# Nanobody contacts on a lipoprotein's loops and short helices

The target was a lipoprotein, or possibly one domain of it. Its binding site consisted mostly of loops and short helices, with exposed aromatic side chains among polar and charged ones.

Target sequence: MRRITLLALTLAPLACQAVQLTDDFALMVDLNLASDYRTRGISQTQNDPAAQAGATLAHSSGLYAGAWTSNVDFGFGLKTRQEVDYYAGWYWQATDAVSLDLGYIKYTYPRESQFNMSEAYALLNAYGFKLGAYYSNDASTLFGEDQDSLYSYVGYETRLPLEVGLELRYGRMDFKDPMFWSHSGESTDDYREWEAKLTRDFVGVTWGLSYVDTNLSESECASNYGFTDVCTATWVASVSKSF

Starting nanobody: QVQLVESGGGLVQAGGSLRLSCAVSGRTSRLFLPGWFRQAPGKEREFVATINGSDGSTLYADSVKGRFTISRDTAKNMVFLQMNSLKIEDTALYYCAVGAGSDDDDTDEESLYAYWGQGTQVTVSS

Numbering runs sequentially along each chain, not by an antibody scheme. All structures and binding effects here were computed, and none was measured. Each variant was compared with the parent sequence, meaning the best design up to that point. All edits were in the nanobody.

## The CDR loops and their polar and aromatic partners

The first variant combined S29L, R30D and D103S. Ser29 had hydrogen-bonded to target Asn224, Arg30 lay against target Phe74, Phe76 and Tyr225, and Asp103 hydrogen-bonded to target Arg111 and Ser113. Predicted affinity decreased. No reliable pose emerged, but a short, negative aspartate probably suited the aromatic cluster less than arginine did.

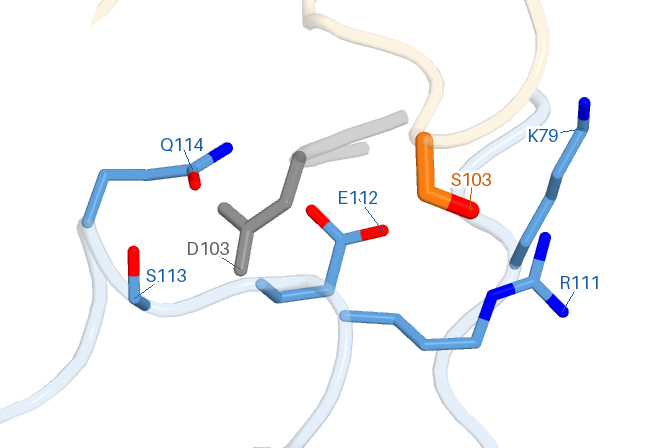
D103S, overlaid on the parent's pose near target Arg111 and Ser113, with the old side chain gray, the new one orange and target residues blue. Throughout, dashed lines are the polar contacts of just the one model drawn; only those that persist from model to model count as bonds in the text.

G26L and D103Y changed a glycine that grazed target Trp181 and the aspartate lying along target residues 111–113. The variant was predicted to bind worse and could not be placed confidently. Tyrosine may have been a poor substitute for a compact hydrogen-bond acceptor.

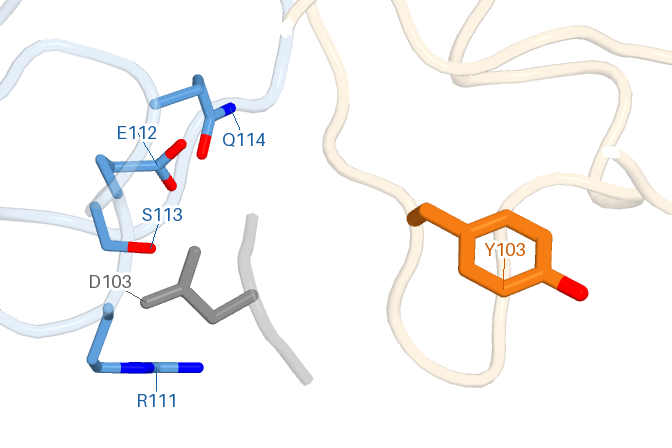
D103Y, overlaid on the parent's pose beside target Arg111, Glu112 and Ser113.

G101D and D105W both fell in CDR3, where the Gly101 backbone hydrogen-bonded to target Gln114 and Asp105 formed a salt bridge with target Lys79. The predicted effect was negative. The pose was uncertain, though tryptophan could not have kept that charge pairing.

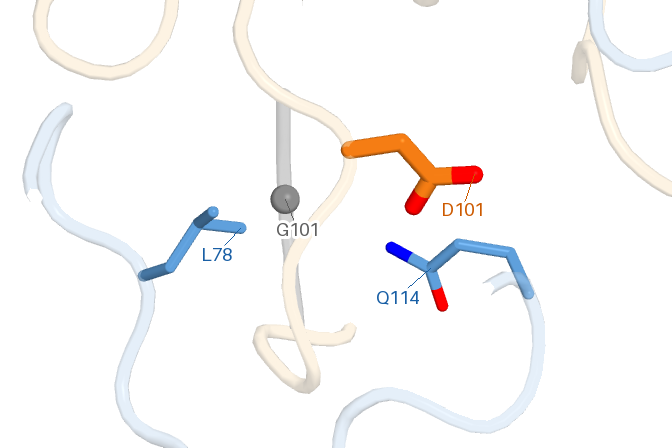
G101D, overlaid on the parent's pose near target Leu78 and Gln114.

In CDR1, T28I, L31I and F32Y altered the contacts of Thr28 with target Ser223 and Asn224, Leu31 with target Phe76, and Phe32 with target Gln114 and Phe115. Together they were predicted to impair binding. No dependable pose resulted; losing the threonine hydroxyl, a partner for the target backbone, was one possible cause.

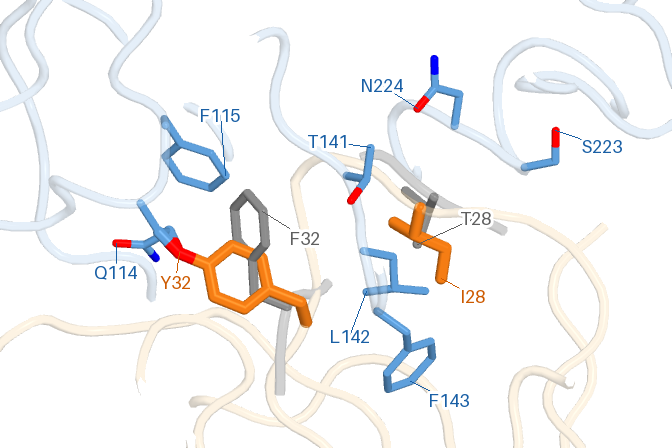
T28I and F32Y with target Gln114, Phe115, Ser223 and Asn224.

S29G and D105K replaced the partners of target Asn224 and Lys79, respectively. Predicted affinity fell, and the binding geometry was unresolved. Removing the serine hydroxyl or bringing like charges together could each have contributed.

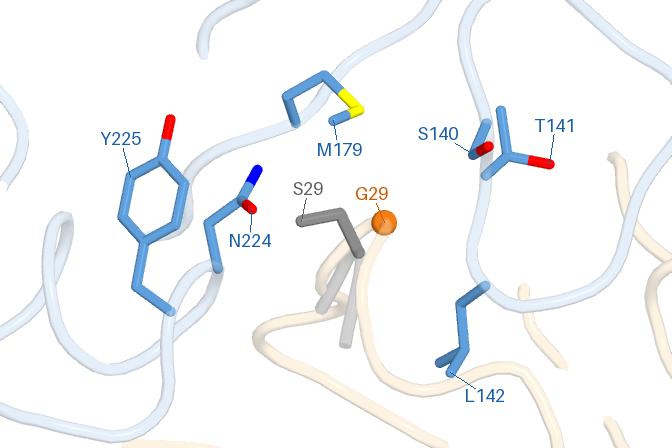
S29G near target Asn224 and Tyr225.

Next came G53V, A100K and S102E. Gly53 had brushed target residues 143–145, Ala100 rested on target Leu78, and Ser102 hydrogen-bonded to target Lys79 and Glu112. This variant was predicted to bind worse. With no trustworthy pose, crowding at these small residues remained only a plausible explanation.

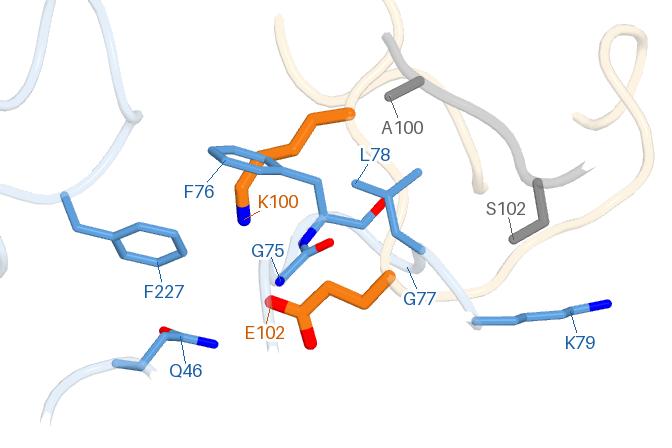
S102E and A100K, overlaid on the parent's pose near target Leu78 and Lys79.

F32L and S102N changed the ring against target Gln114 and Phe115 and the serine beside target Lys79 and Glu112. The predicted effect was negative, with no confident placement. Both edits preserved general polarity, so shape may have mattered.

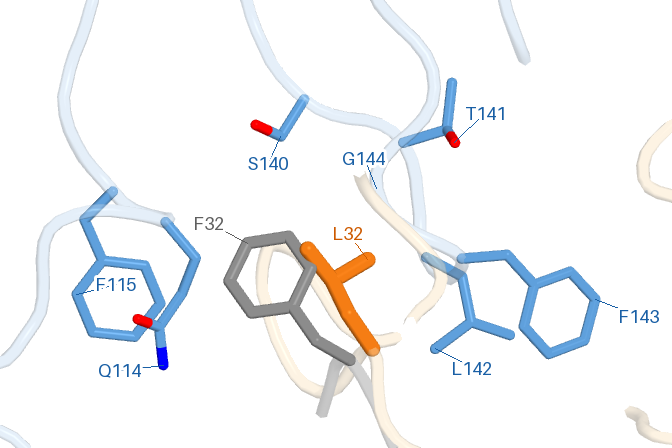
F32L, overlaid on the parent's pose near target Gln114 and Phe115.

S29A, G53D and S54A affected the serine bonded to target Asn224, the glycine near target Gly144 and the serine against target Gln114. Predicted affinity decreased. The pose was again uncertain, but hydroxyl loss or an aspartate near target Glu145 might have been costly.

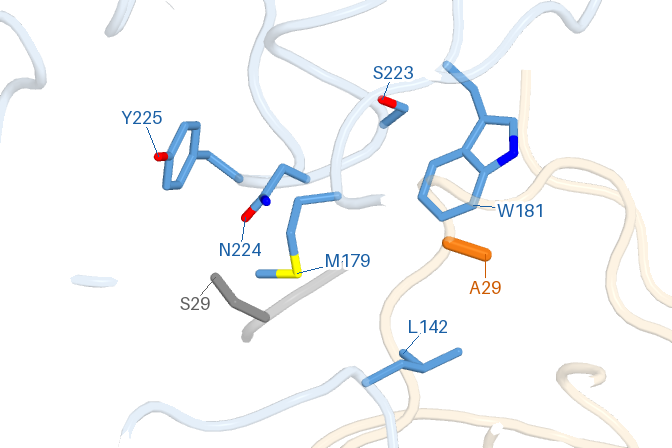
S29A, overlaid on the parent's pose near target Ser223 and Asn224.

## Around target Phe143 and Phe76

P34F and A114I enlarged Pro34, which touched target Phe143, and Ala114, which touched target Phe76. The pair was predicted to improve binding and became the parent sequence. Ile114 still lay against target Phe76, perhaps covering it better, while Phe34 made no persistent target contact. Nanobody Arg27 reached target Phe143, and nanobody Phe32 lost target Phe115. Neither edit could be credited alone.

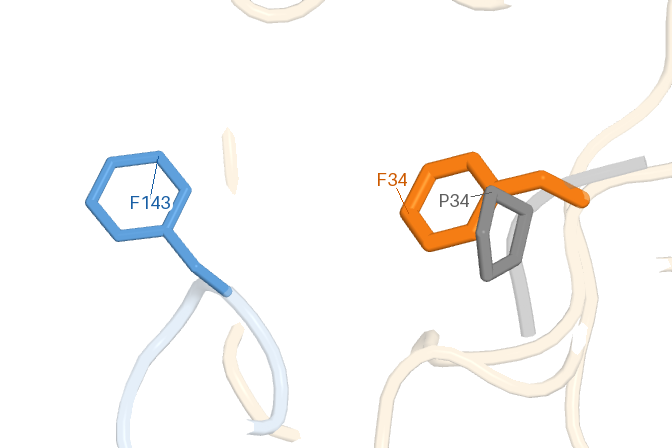
P34F near target Phe143.

G26W and I114Y changed a glycine now without a stable target contact and the isoleucine on target Phe76. Predicted affinity was essentially unchanged, so the parent stayed. Tyr114 kept the packing and added a hydrogen bond to the target Phe76 backbone, while Trp26 only grazed target Ala222. Nanobody Arg72 lost its hydrogen bond to the target Phe143 backbone, possibly offsetting any gain.

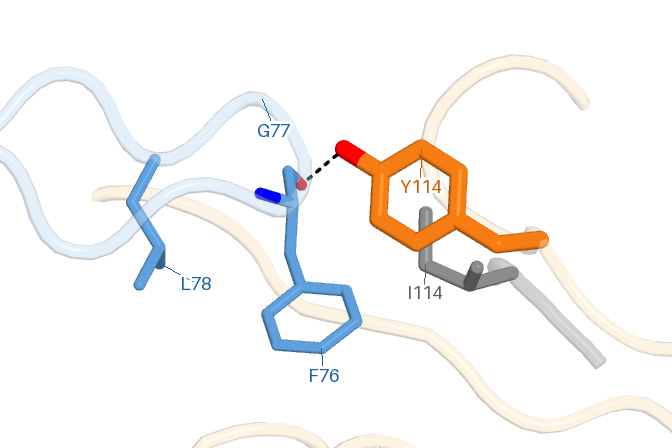
I114Y beside target Phe76, Gly77 and Leu78.

Another variant carried R30F, G53S and D103S. Arg30 now lay against target Phe74, Phe76 and Phe115, Gly53 skimmed target residues 143–145, and Asp103 still bonded to target Arg111 and Ser113. It was predicted to bind much worse and had no reliable pose. An aromatic residue facing the aromatic cluster was apparently not enough in this combination.

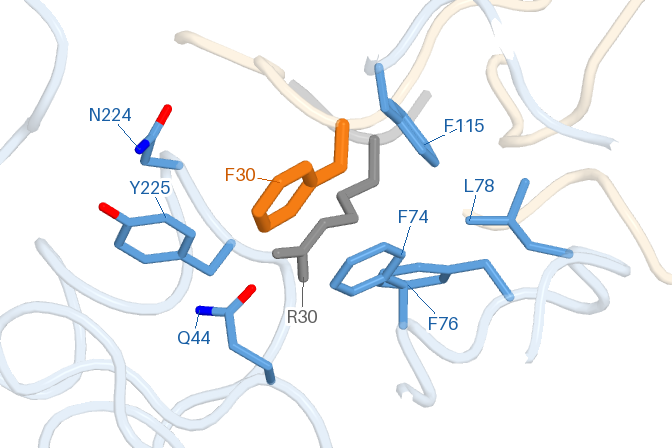
R30F among target Phe74, Phe76, Phe115 and Tyr225.

S29T, R30D and A100I altered contacts with target Leu142 and Asn224, the same phenylalanine cluster, and target Leu78, respectively. The predicted effect was strongly negative. No pose was secure, but added branching at positions 29 and 100, or the charge reversal at 30, may have spoiled the fit.

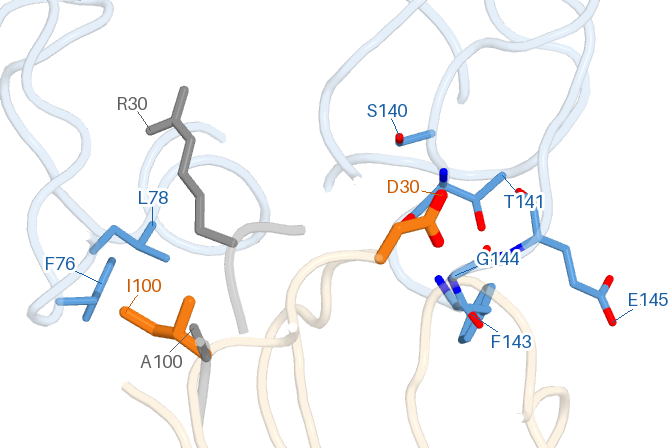
A100I and R30D, overlaid on the parent's pose with target Phe76, Leu78 and Phe143.

L33F, F34L and I114Y changed two CDR1 residues lacking persistent target contacts, along with the isoleucine on target Phe76. Predicted affinity increased greatly, and this variant became the parent sequence. The pose shifted: Leu34 packed against target Leu142 and Phe143, Phe33 grazed target Gln114 and Leu142, and Tyr114 both touched target Phe76 and hydrogen-bonded to its backbone. Nanobody Val24 gained target Phe143, while nanobody Arg27 left target Leu142 and Phe143 and reached Met179.

Because I114Y had brought no net gain alongside G26W, the edits at 33 and 34 probably mattered, perhaps by seating CDR1 better on the hydrophobic loop. Their individual effects were not separated.

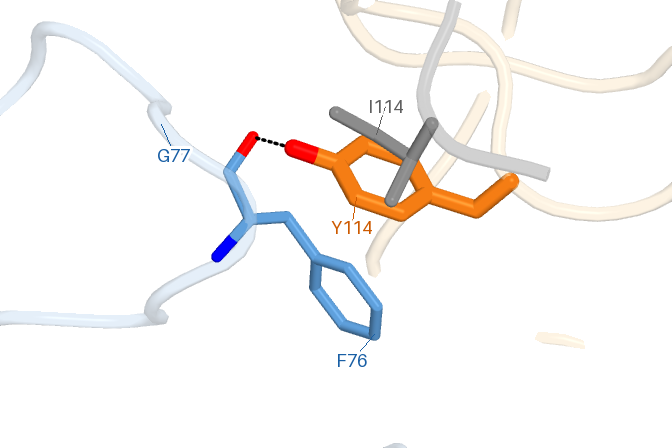
I114Y beside target Phe76 and Gly77.

## The Gly144 loop, the aromatic cluster and the Arg111 edge

L31M, G53Y and D105G came next. Leu31 had rested on target Phe76, Gly53 now shared a backbone hydrogen bond with target Gly144, and Asp105 only brushed target Lys79. The edits were predicted to impair binding severely. In a shifted pose, Met31 met target Ser223, Tyr53 met target Phe143, Gly105 had no lasting contact, and nanobody Arg30 left target Phe76. Bulk at 53 may have prevented the close backbone approach.

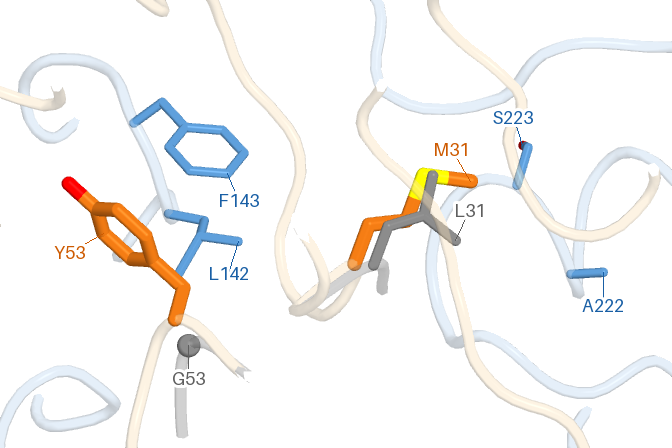
L31M and G53Y near target Phe143 and Ser223, with the old binder overlaid on the new pose.

R30W and D103L replaced the arginine against target Phe74, Phe76 and Tyr225 and the aspartate bonded to target Arg111 and Ser113. Predicted affinity dropped sharply. Trp30 touched target Ile42, Phe74, Phe115 and Tyr225 but not Phe76, and Leu103 held no steady contact. The new aromatic packing probably could not make up for the lost hydrogen bonds, which included those from nanobody Thr28 and Thr74 to the target backbone.

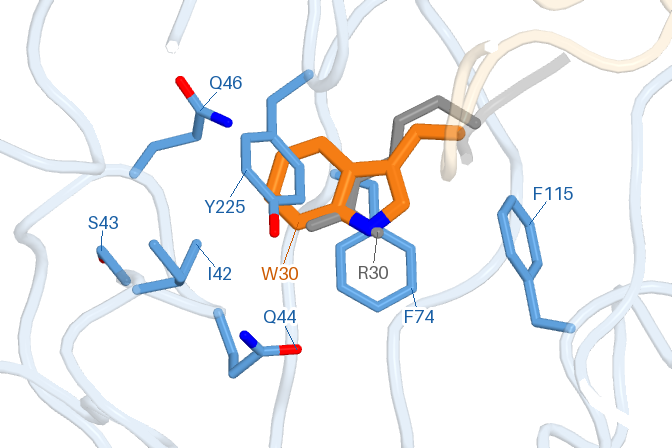
R30W among target Ile42, Phe74, Phe115 and Tyr225.

S29F and S102T changed the serine that bonded to target Asn224 and touched target Tyr225, and another that grazed target Lys79, Arg111 and Glu112. The variant was predicted to bind far worse, with no convincing pose. Position 29 may have needed serine's small size as well as its hydroxyl, although S102T could also have contributed.

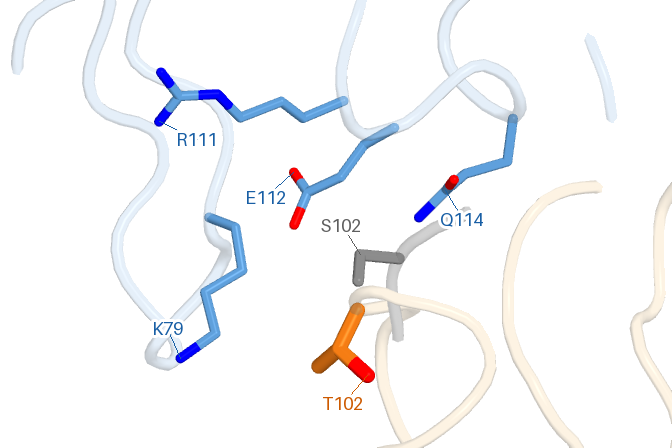
S102T, overlaid on the parent's pose near target Lys79, Arg111 and Glu112.

## The interface as a whole

The best design was the L33F, F34L and I114Y variant, which differed from the start by L33F, P34L and A114Y. It was predicted to bind far better than the starting nanobody, with a confidently modelled interface.

Final nanobody: QVQLVESGGGLVQAGGSLRLSCAVSGRTSRLFFLGWFRQAPGKEREFVATINGSDGSTLYADSVKGRFTISRDTAKNMVFLQMNSLKIEDTALYYCAVGAGSDDDDTDEESLYYYWGQGTQVTVSS

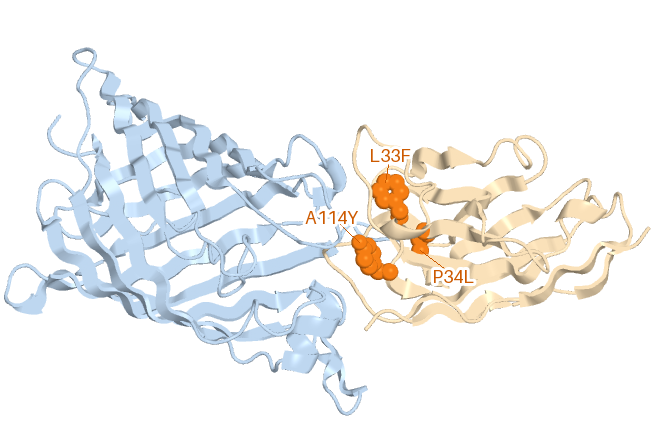
The final complex, with the target pale blue, the nanobody pale orange and side chains that differ from the start as orange spheres.

The predictions favored hydrophobic cover for target Leu142 and Phe143, supplied by nanobody Leu34 with Val24 and Val98, and with Phe33 alongside. At target Phe76 they favored nanobody Tyr114, which combined packing with a backbone hydrogen bond. Nanobody Arg30, Leu31 and Phe32 covered the cluster of target Phe74, Phe76, Phe115 and Tyr225, while nanobody Arg27 lay against target Met179 and Trp181.

Around these patches, the predictions favored small or polar nanobody residues: Thr28 and Ser29 at target Asn224, Gly53 at target Gly144, Ala100 at target Leu78, Gly101 at target Gln114, and Asp103 at target Arg111 and Ser113. They argued against replacing nanobody Ser29, Arg30 or Asp103, enlarging Gly53, Ala100 or Ser102, or removing the charge of Asp105. Every such variant had lower predicted affinity, but each carried several edits, so these cautions were firmer for the combinations than for any single position.